# A nanobody against a Fur family transcriptional regulator

The nanobody covered a surface of an Alicyclobacillus Fur family transcriptional regulator built around one helix, with a loop on one flank and strands on the other. This surface mixed charged side chains with tyrosines and small nonpolar patches.

Target sequence: MIGREQVARQLKEAGYKFTGPRRLVIDVFFRHPEGGLAAKDVLAEVQRECSHVSPDTVYRTIALLEQLGVVEPLDFSDEARKYRLACGMEHHHHLVCLRCGAVMPLPYCPLAEVERGVQDFSIVDHRFELYGYCKACQQAR

Starting nanobody: QVQLQESGGGLVQAGGSLRLSCAASGSIIKNFPAGWYRQAPGKQREFVAISATRSTEYAGSVKGRFTISRDNAKNTVYLQMNSLEPEDTAVYYCNVLVADDDYWGQGTQVTVSA

Modelled complex:
Amino acid sequence: MIGREQVARQLKEAGYKFTGPRRLVIDVFFRHPEGGLAAKDVLAEVQRECSHVSPDTVYRTIALLEQLGVVEPLDFSDEARKYRLACGMEHHHHLVCLRCGAVMPLPYCPLAEVERGVQDFSIVDHRFELYGYCKACQQAR
Amino acid sequence: QVQLQESGGGLVQAGGSLRLSCAASGSIIKNFPAGWYRQAPGKQREFVAISATRSTEYAGSVKGRFTISRDNAKNTVYLQMNSLEPEDTAVYYCNVLVADDDYWGQGTQVTVSA
Repeated sequence: MIGREQVARQLKEAGYKFTGPRRLVIDVFFRHPEGGLAAKDVLAEVQRECSHVSPDTVYRTIALLEQLGVVEPLDFSDEARKYRLACGMEHHHHLVCLRCGAVMPLPYCPLAEVERGVQDFSIVDHRFELYGYCKACQQAR
Repeated sequence: QVQLQESGGGLVQAGGSLRLSCAASGSIIKNFPAGWYRQAPGKQREFVAISATRSTEYAGSVKGRFTISRDNAKNTVYLQMNSLEPEDTAVYYCNVLVADDDYWGQGTQVTVSA
């Protein structure tokens, strides 16, 4: 899982300051490591701590964090886009329950196997999501 | 030096559509968040839309009517504006955030007549 120190370093290396509002946004993601946060949910949590932070500030911060690979979007729904904290290569992968909407990390990363077969190509992004039913929803039928 | 050039503004009747373009120097669109803002006379500049690598976010007032997109090969970001209303009348600005510096184009006027 990506750590707060790594996030701060990635921001600095890309030329961005680790500002108070950016820290608040990042803290929301660390409080929700399982993900599933829409931008408005992040905004609401940030505003509970600091009520004058604008939606623009939050949305630009999320966009910045995605561009840097600190957070990633979840594209399983046609509703509001949701985000989670990226945990490097180890946590790009999700099991999504179609009944209850639970999002769980896949316990291993298939990218390592794929990379062994890839030559002369620089992989910059991937998605690996499996859709099905969690144990609770299977037992409920 | 980052340079941004907007185009595609103009006069359109309510219910109509326009597509704004923002051409950027270098590989700016590929590497940094890019977005659109607008400023109506006598008002503060307000957020319209922003695009990152894979995601987009919109102001509530335009969601469902406006679509931001990017073409990394052309180093260009677009704003497709549908179902335009007189309240959308403003100067529209392209914005890119590069290492805590906001870069702005000169703006393009969009006027929506009743």

Both chains were numbered sequentially, without an antibody numbering scheme. All structures and changes in binding were predicted by computation, and none was checked experimentally.

The binder's CDR1 and CDR2 lay against the target helix at Ala63, Glu66 and Gln67, and CDR2 reached on to the strand residues Pro73 and Tyr83. Framework residues Tyr37 and Phe47 covered target Asp56 and Tyr59. CDR3 met the target loop around Tyr16, and its Asp100 and Asp102 formed salt bridges with target Arg22 and Arg60, respectively. This design was the first baseline.

## The flanks of the helix: CDR2 and CDR3

S55K, in CDR2, was a far poorer predicted binder than the baseline. Ser55 had hydrogen-bonded to target Glu66 and Tyr83 while resting against Arg81, and with lysine no reliable pose emerged. A long, charged side chain probably could not fit where a short hydroxyl group had reached its partners.

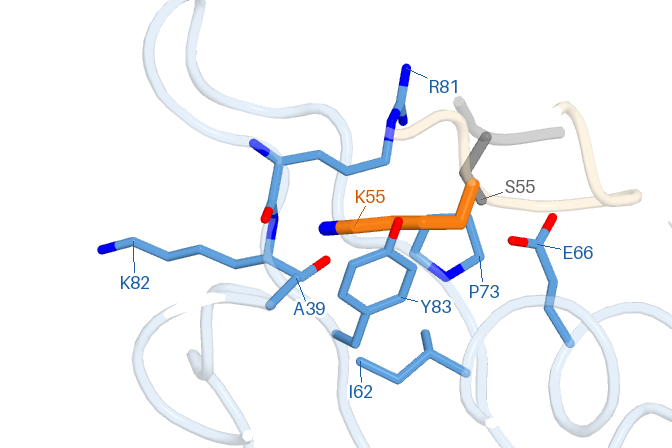
S55K laid onto the earlier pose, with the old side chain gray, the new one orange, and target residues including Glu66, Arg81 and Tyr83 blue. Each close-up shows one of several predicted models, with close polar atoms joined by dashes; the description keeps to bonds found in a majority of the models.

The CDR3 substitution V98I gave neither a better nor a poorer predicted binder and was not kept. Valine and isoleucine both merely grazed target Tyr16, so the extra carbon apparently found little surface to cover.

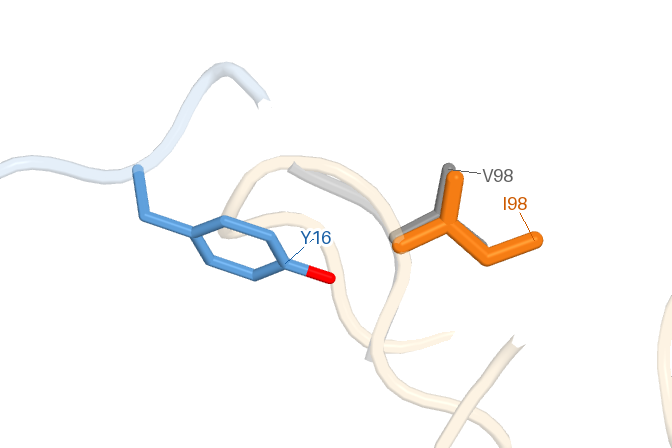
V98I beside target Tyr16.

Next door, L97M also yielded a comparable predicted binder, and leucine stayed. Leu97 had lain against target Tyr16 and bonded to it through the backbone. Methionine made only glancing contact with target Tyr16, Arg22, Arg60 and Leu64, its flexibility perhaps allowing a wider reach to offset a looser fit.

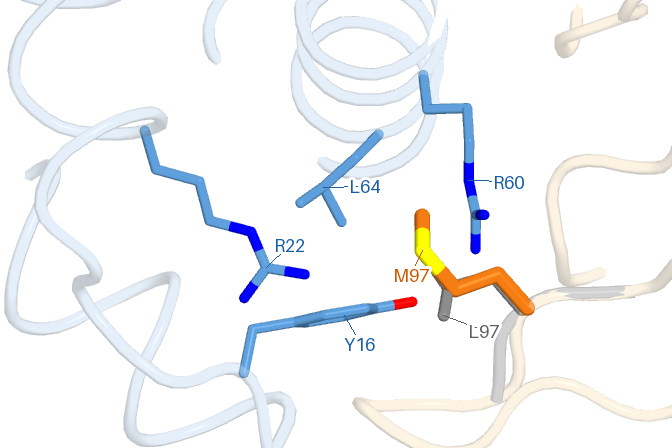
L97M among target Tyr16, Arg22, Arg60 and Leu64.

With R54I in CDR2, the nanobody was a much poorer predicted binder. Arg54 had leaned on target Pro73 and made a backbone hydrogen bond to Glu66, although it lay near the like charge of target Arg127. Isoleucine removed that possible repulsion, yet the variant could not be placed with confidence. Its branching close to the backbone may have suited the loop badly.

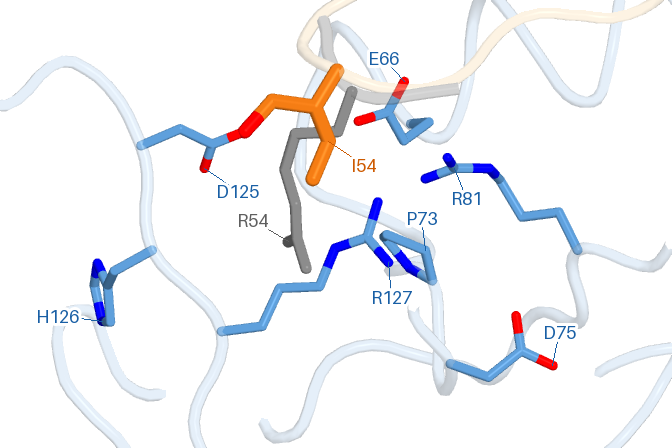
R54I with target Glu66, Pro73, Asp75 and Arg127.

## Between target Tyr16 and Gln67

F32Y, in CDR1, produced a better predicted binder and became the baseline. Both rings only brushed target Tyr16 and Gln67. The added hydroxyl made the side chain more polar, but no new contact explained the gain.

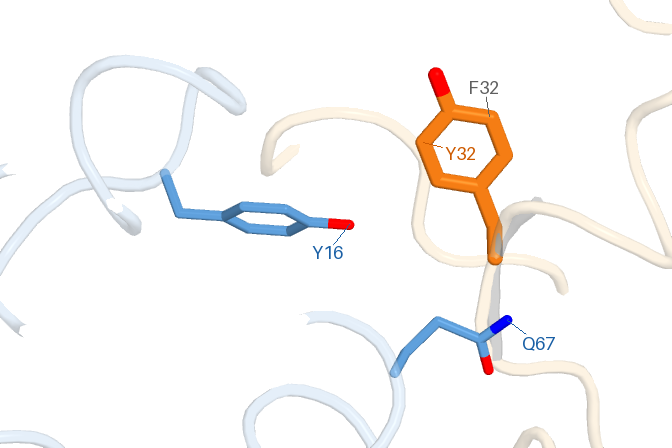
F32Y near target Tyr16 and Gln67.

The CDR3 variant A99N was a poorer predicted binder. Alanine had sat against target Gly15, whereas asparagine only skimmed Ala14, Gly15 and Tyr16. Binder Glu57 gained packing against target Tyr83, but this did not compensate. A methyl group may have fitted the target loop more easily than an amide in this baseline.

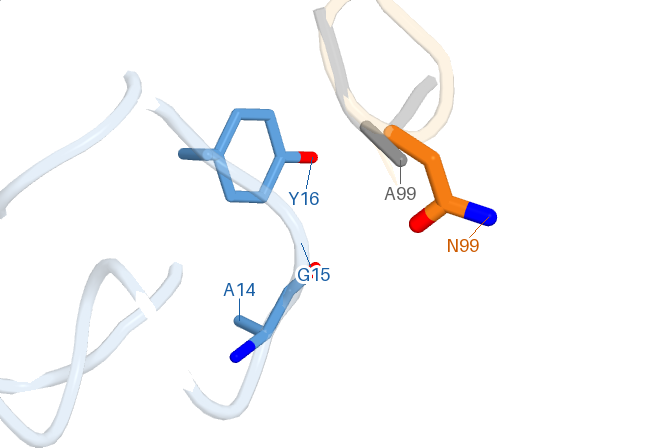
A99N beside target Ala14, Gly15 and Tyr16.

P33V, in CDR1, made a far poorer predicted binder. Pro33 had rested on target Ala63 and Gln67, and the valine variant had no dependable pose. Both side chains are compact and nonpolar, but proline also restrains the backbone, which may have mattered with the neighbouring loops as they then stood.

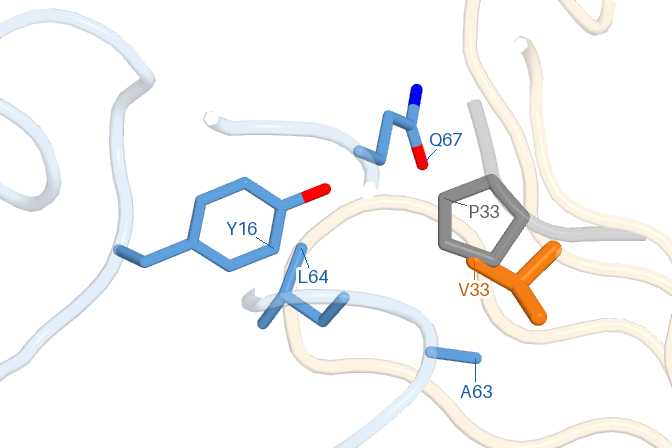
P33V with target Tyr16, Ala63, Leu64 and Gln67.

P33V+T53S+T56A, spanning CDR1 and CDR2, was a better predicted binder, and all three substitutions entered the baseline. Val33 lay against target Ala63 and Leu64, a more nonpolar pairing than proline's Ala63 and Gln67. Ser53 preserved threonine's hydrogen bonding to target Gln67 and also reached Glu66, while position 56 stayed in faint contact with target Tyr83.

Elsewhere, binder Ile50 shifted from target Ala63 to Tyr59, binder Ala52 settled against target Gln67, and the backbone of binder Ala99 bonded to target Tyr16. Binder Lys30 lost its backbone bond to Gln67. Since valine alone had fared so badly, its effect evidently depended on one or both CDR2 changes, and no single substitution could be credited.

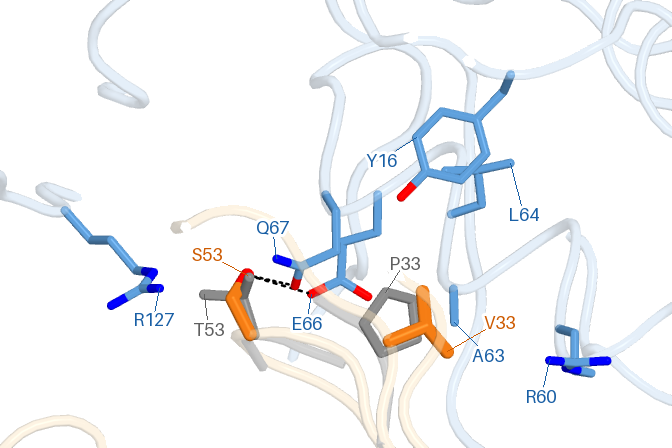
P33V+T53S with target Ala63, Leu64, Glu66 and Gln67.

## Around target Arg60 and the charged flanks

A far poorer predicted binder resulted from I50G+S55T+L97A, in CDR2 and CDR3. Ile50 had covered target Tyr59 and Arg60, Leu97 had lain against Tyr16 and Arg60, and Ser55 had bonded to Glu66 and Tyr83. No convincing pose remained. Stripping away nonpolar bulk and adding a methyl group at position 55 could each have contributed, but their effects were not separated.

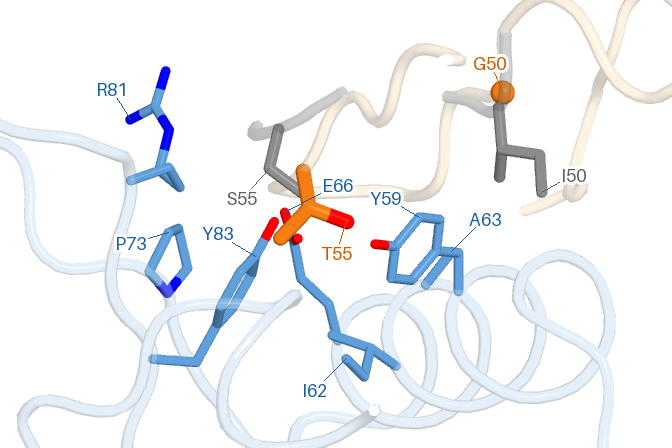
I50G+S55T laid onto the earlier pose, with target Tyr59, Ala63, Glu66 and Tyr83.

I50K+R54E+D100L, in the same loops, was likewise a much poorer predicted binder, with no trustworthy pose. In the baseline, Ile50 had packed against target Tyr59 and Arg60, Arg54 had formed a salt bridge with target Asp75, and Asp100 had paired with target Arg22 and bonded to the Lys17 backbone. The substitutions would have set like charges beside Arg60 and Asp75 and left Arg22 unpaired, any of which might have been costly.

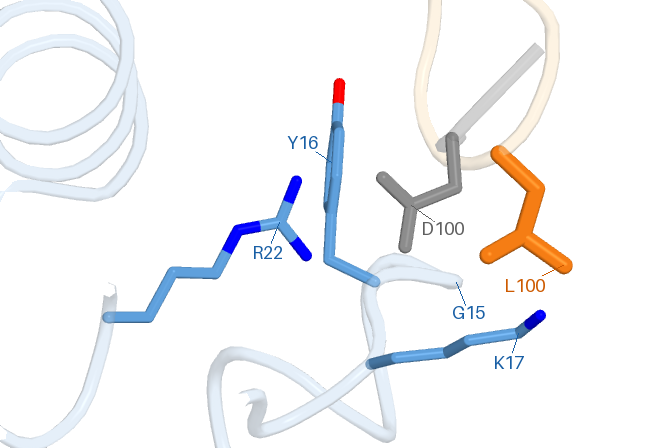
D100L laid onto the earlier pose, with target Gly15, Tyr16, Lys17 and Arg22.

N95E, at the base of CDR3, gave a far poorer predicted binder. Asn95 had hydrogen-bonded to target Arg60. Glutamate might have been expected to form a salt bridge there, but the complex could no longer be modelled reliably. Its extra length, or a charge in a confined space, may have outweighed the attraction.

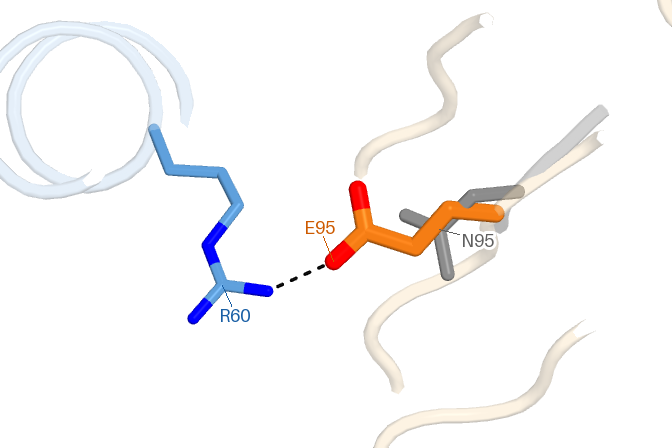
N95E beside target Arg60.

## The CDR1 rim and the Gln67 end of the helix

The CDR1 variant I28D was a better predicted binder and was carried forward. Neither residue held a lasting contact with the target. However, the backbones of binder Lys30 and Asn31 gained hydrogen bonds to target Gln67, and framework Tyr37 bonded to target Arg60. The benefit was presumably indirect, with a polar side chain favoring a loop shape that presented its backbone to the helix.

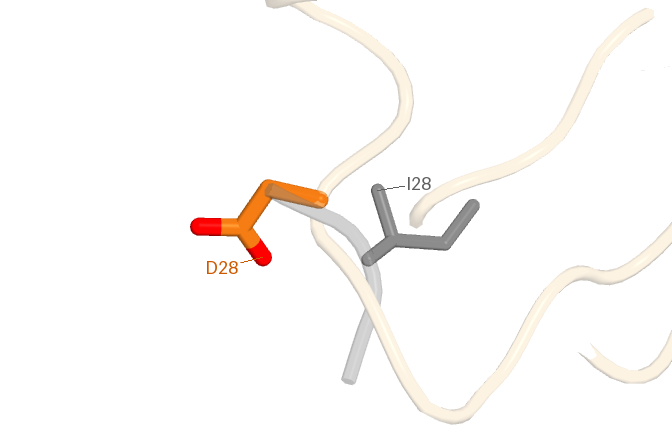
I28D, with the old binder laid onto the new pose and no target residue close enough to draw.

S53V+R54A+Y58F, all in CDR2, left the nanobody a poorer predicted binder. Val53 kept the backbone bond to target Gln67 but replaced serine's side-chain hydrogen bond with packing. Ala54 bonded through its backbone to target Glu66 and Arg81, giving up arginine's contact with Pro73 and salt bridge to Asp75. Either ring at position 58 only grazed target Tyr59, and binder Ala52 lost its packing against Gln67. The lost polar contacts were plausible causes, though none was isolated.

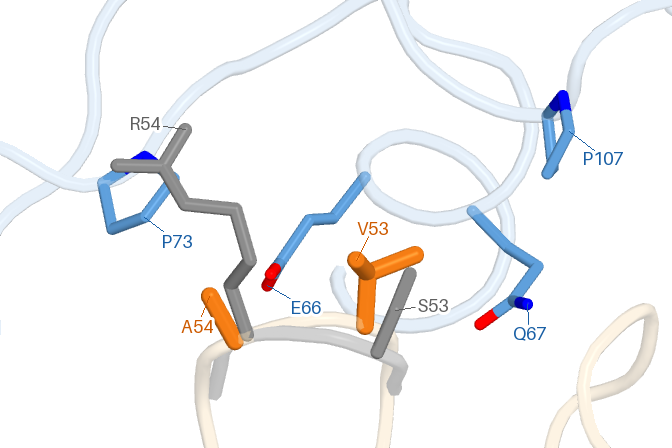
S53V+R54A, with the old binder laid onto the new pose, near target Glu66, Gln67 and Pro73.

## The contacts around target Tyr83 and Tyr16

S55N made a much poorer predicted binder. Asparagine still hydrogen-bonded to target Tyr83, but it met Glu66 through packing and a backbone bond in place of serine's side-chain bond. Nearby in CDR2, Ala52 lost its packing and Ser53 its side-chain bond to target Gln67. Even this modest enlargement seemed to displace the neighbouring residues.

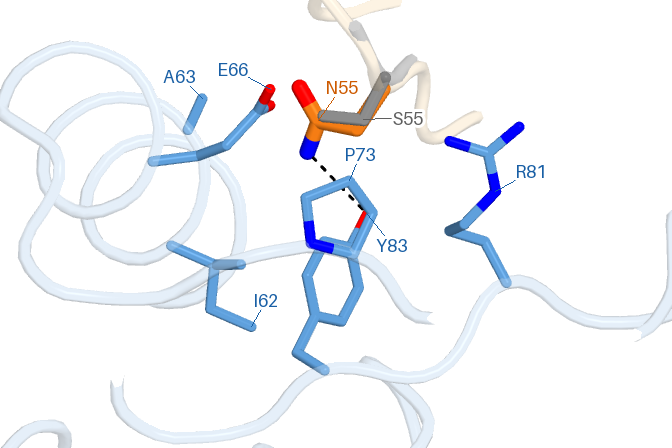
S55N among target Glu66, Pro73, Arg81 and Tyr83.

On the current baseline, A99N was about as good a predicted binder as its parent and was not adopted. Asparagine gave up alanine's packing against target Gly15 but retained the backbone bond to Tyr16. That bond had been absent from the earlier A99N variant, which might explain why the substitution was tolerated here.

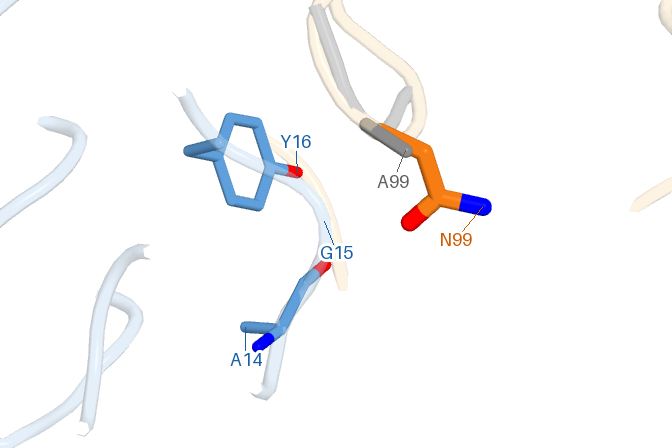
A99N with target Ala14, Gly15 and Tyr16.

The CDR3 substitution L97I yielded a far poorer predicted binder. Isoleucine lay against target Arg60, abandoning leucine's packing and backbone bond to Tyr16. Binder Ile50 gained contact with target Ala63, but binder Asn31, Ala52 and Ser53 lost interactions with target Gln67. Methionine had loosened the Tyr16 contact without penalty, so the likelier cause was isoleucine's branching near the backbone, which may have shifted the whole binder.

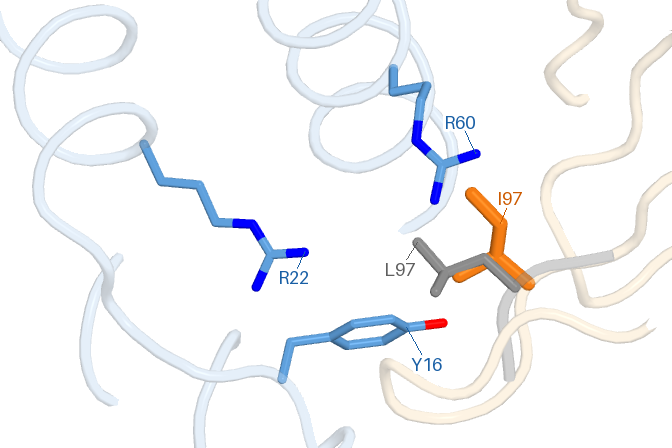
L97I with target Tyr16, Arg22 and Arg60.

With S55R in CDR2, the design was a far poorer predicted binder. Serine's hydrogen bonds to target Glu66 and Tyr83 gave way to a complex with no well-defined pose. Like lysine and asparagine, arginine was probably too large for the site.

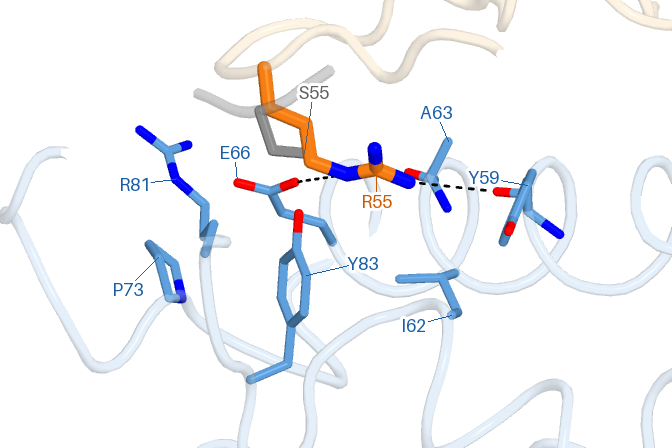
S55R laid onto the earlier pose, with target Glu66, Arg81 and Tyr83.

A52R, in the same loop, was a much poorer predicted binder. Ala52 had nestled against target Ala63, Glu66 and Gln67, and the arginine variant could not be positioned reliably. Despite the opposite charge on Glu66, there was probably too little room so close to the helix.

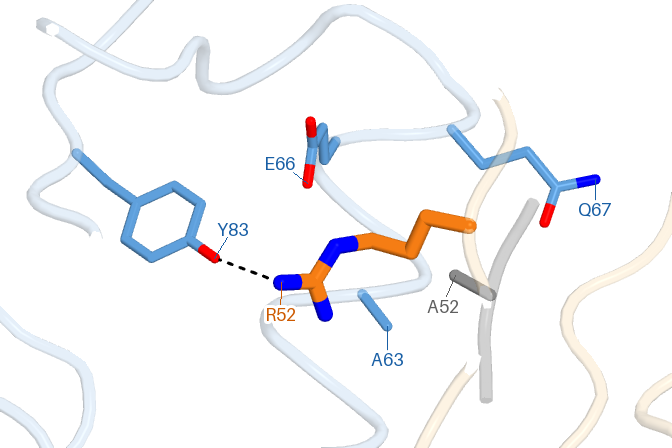
A52R with target Ala63, Glu66, Gln67 and Tyr83.

## The interface as a whole

The best design carried I28D+F32Y+P33V+T53S+T56A. It was a far better predicted binder than the starting nanobody, and its interface was modelled with confidence.

Final sequence: QVQLQESGGGLVQAGGSLRLSCAASGSDIKNYVAGWYRQAPGKQREFVAISASRSAEYAGSVKGRFTISRDNAKNTVYLQMNSLEPEDTAVYYCNVLVADDDYWGQGTQVTVSA

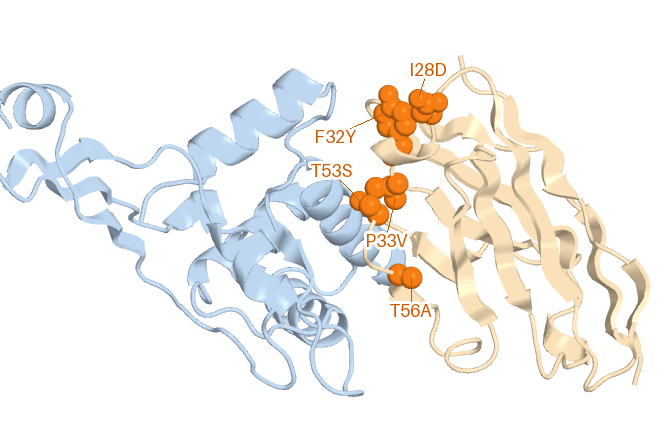
The final complex, with the target pale blue, the binder pale orange and the side chains that differ from the start as orange spheres.

The predictions favored small binder residues where CDR2 met target Glu66, Gln67 and Tyr83: alanine at 52 and hydrogen-bonding serines at 53 and 55. Binder Val33, Tyr37, Phe47 and Ile50 covered the helix with nonpolar or aromatic side chains, although valine was favored only alongside T53S+T56A. Against the target's Tyr16 loop, leucine or methionine suited position 97 and alanine suited 99. The best model also paired binder Arg54, Asp100 and Asp102 with target Asp75, Arg22 and Arg60, respectively. At the CDR1 rim, the more polar Asp28 and Tyr32 were favored without close contacts of their own.

The changes to avoid, according to the predictions, were added bulk at 52 or 55, isoleucine at 54 or 97, glutamate at 95, and combinations that stripped away nonpolar packing or broke charge pairs. A nearby opposite charge on the target was not enough to justify a longer side chain where a short one already fitted.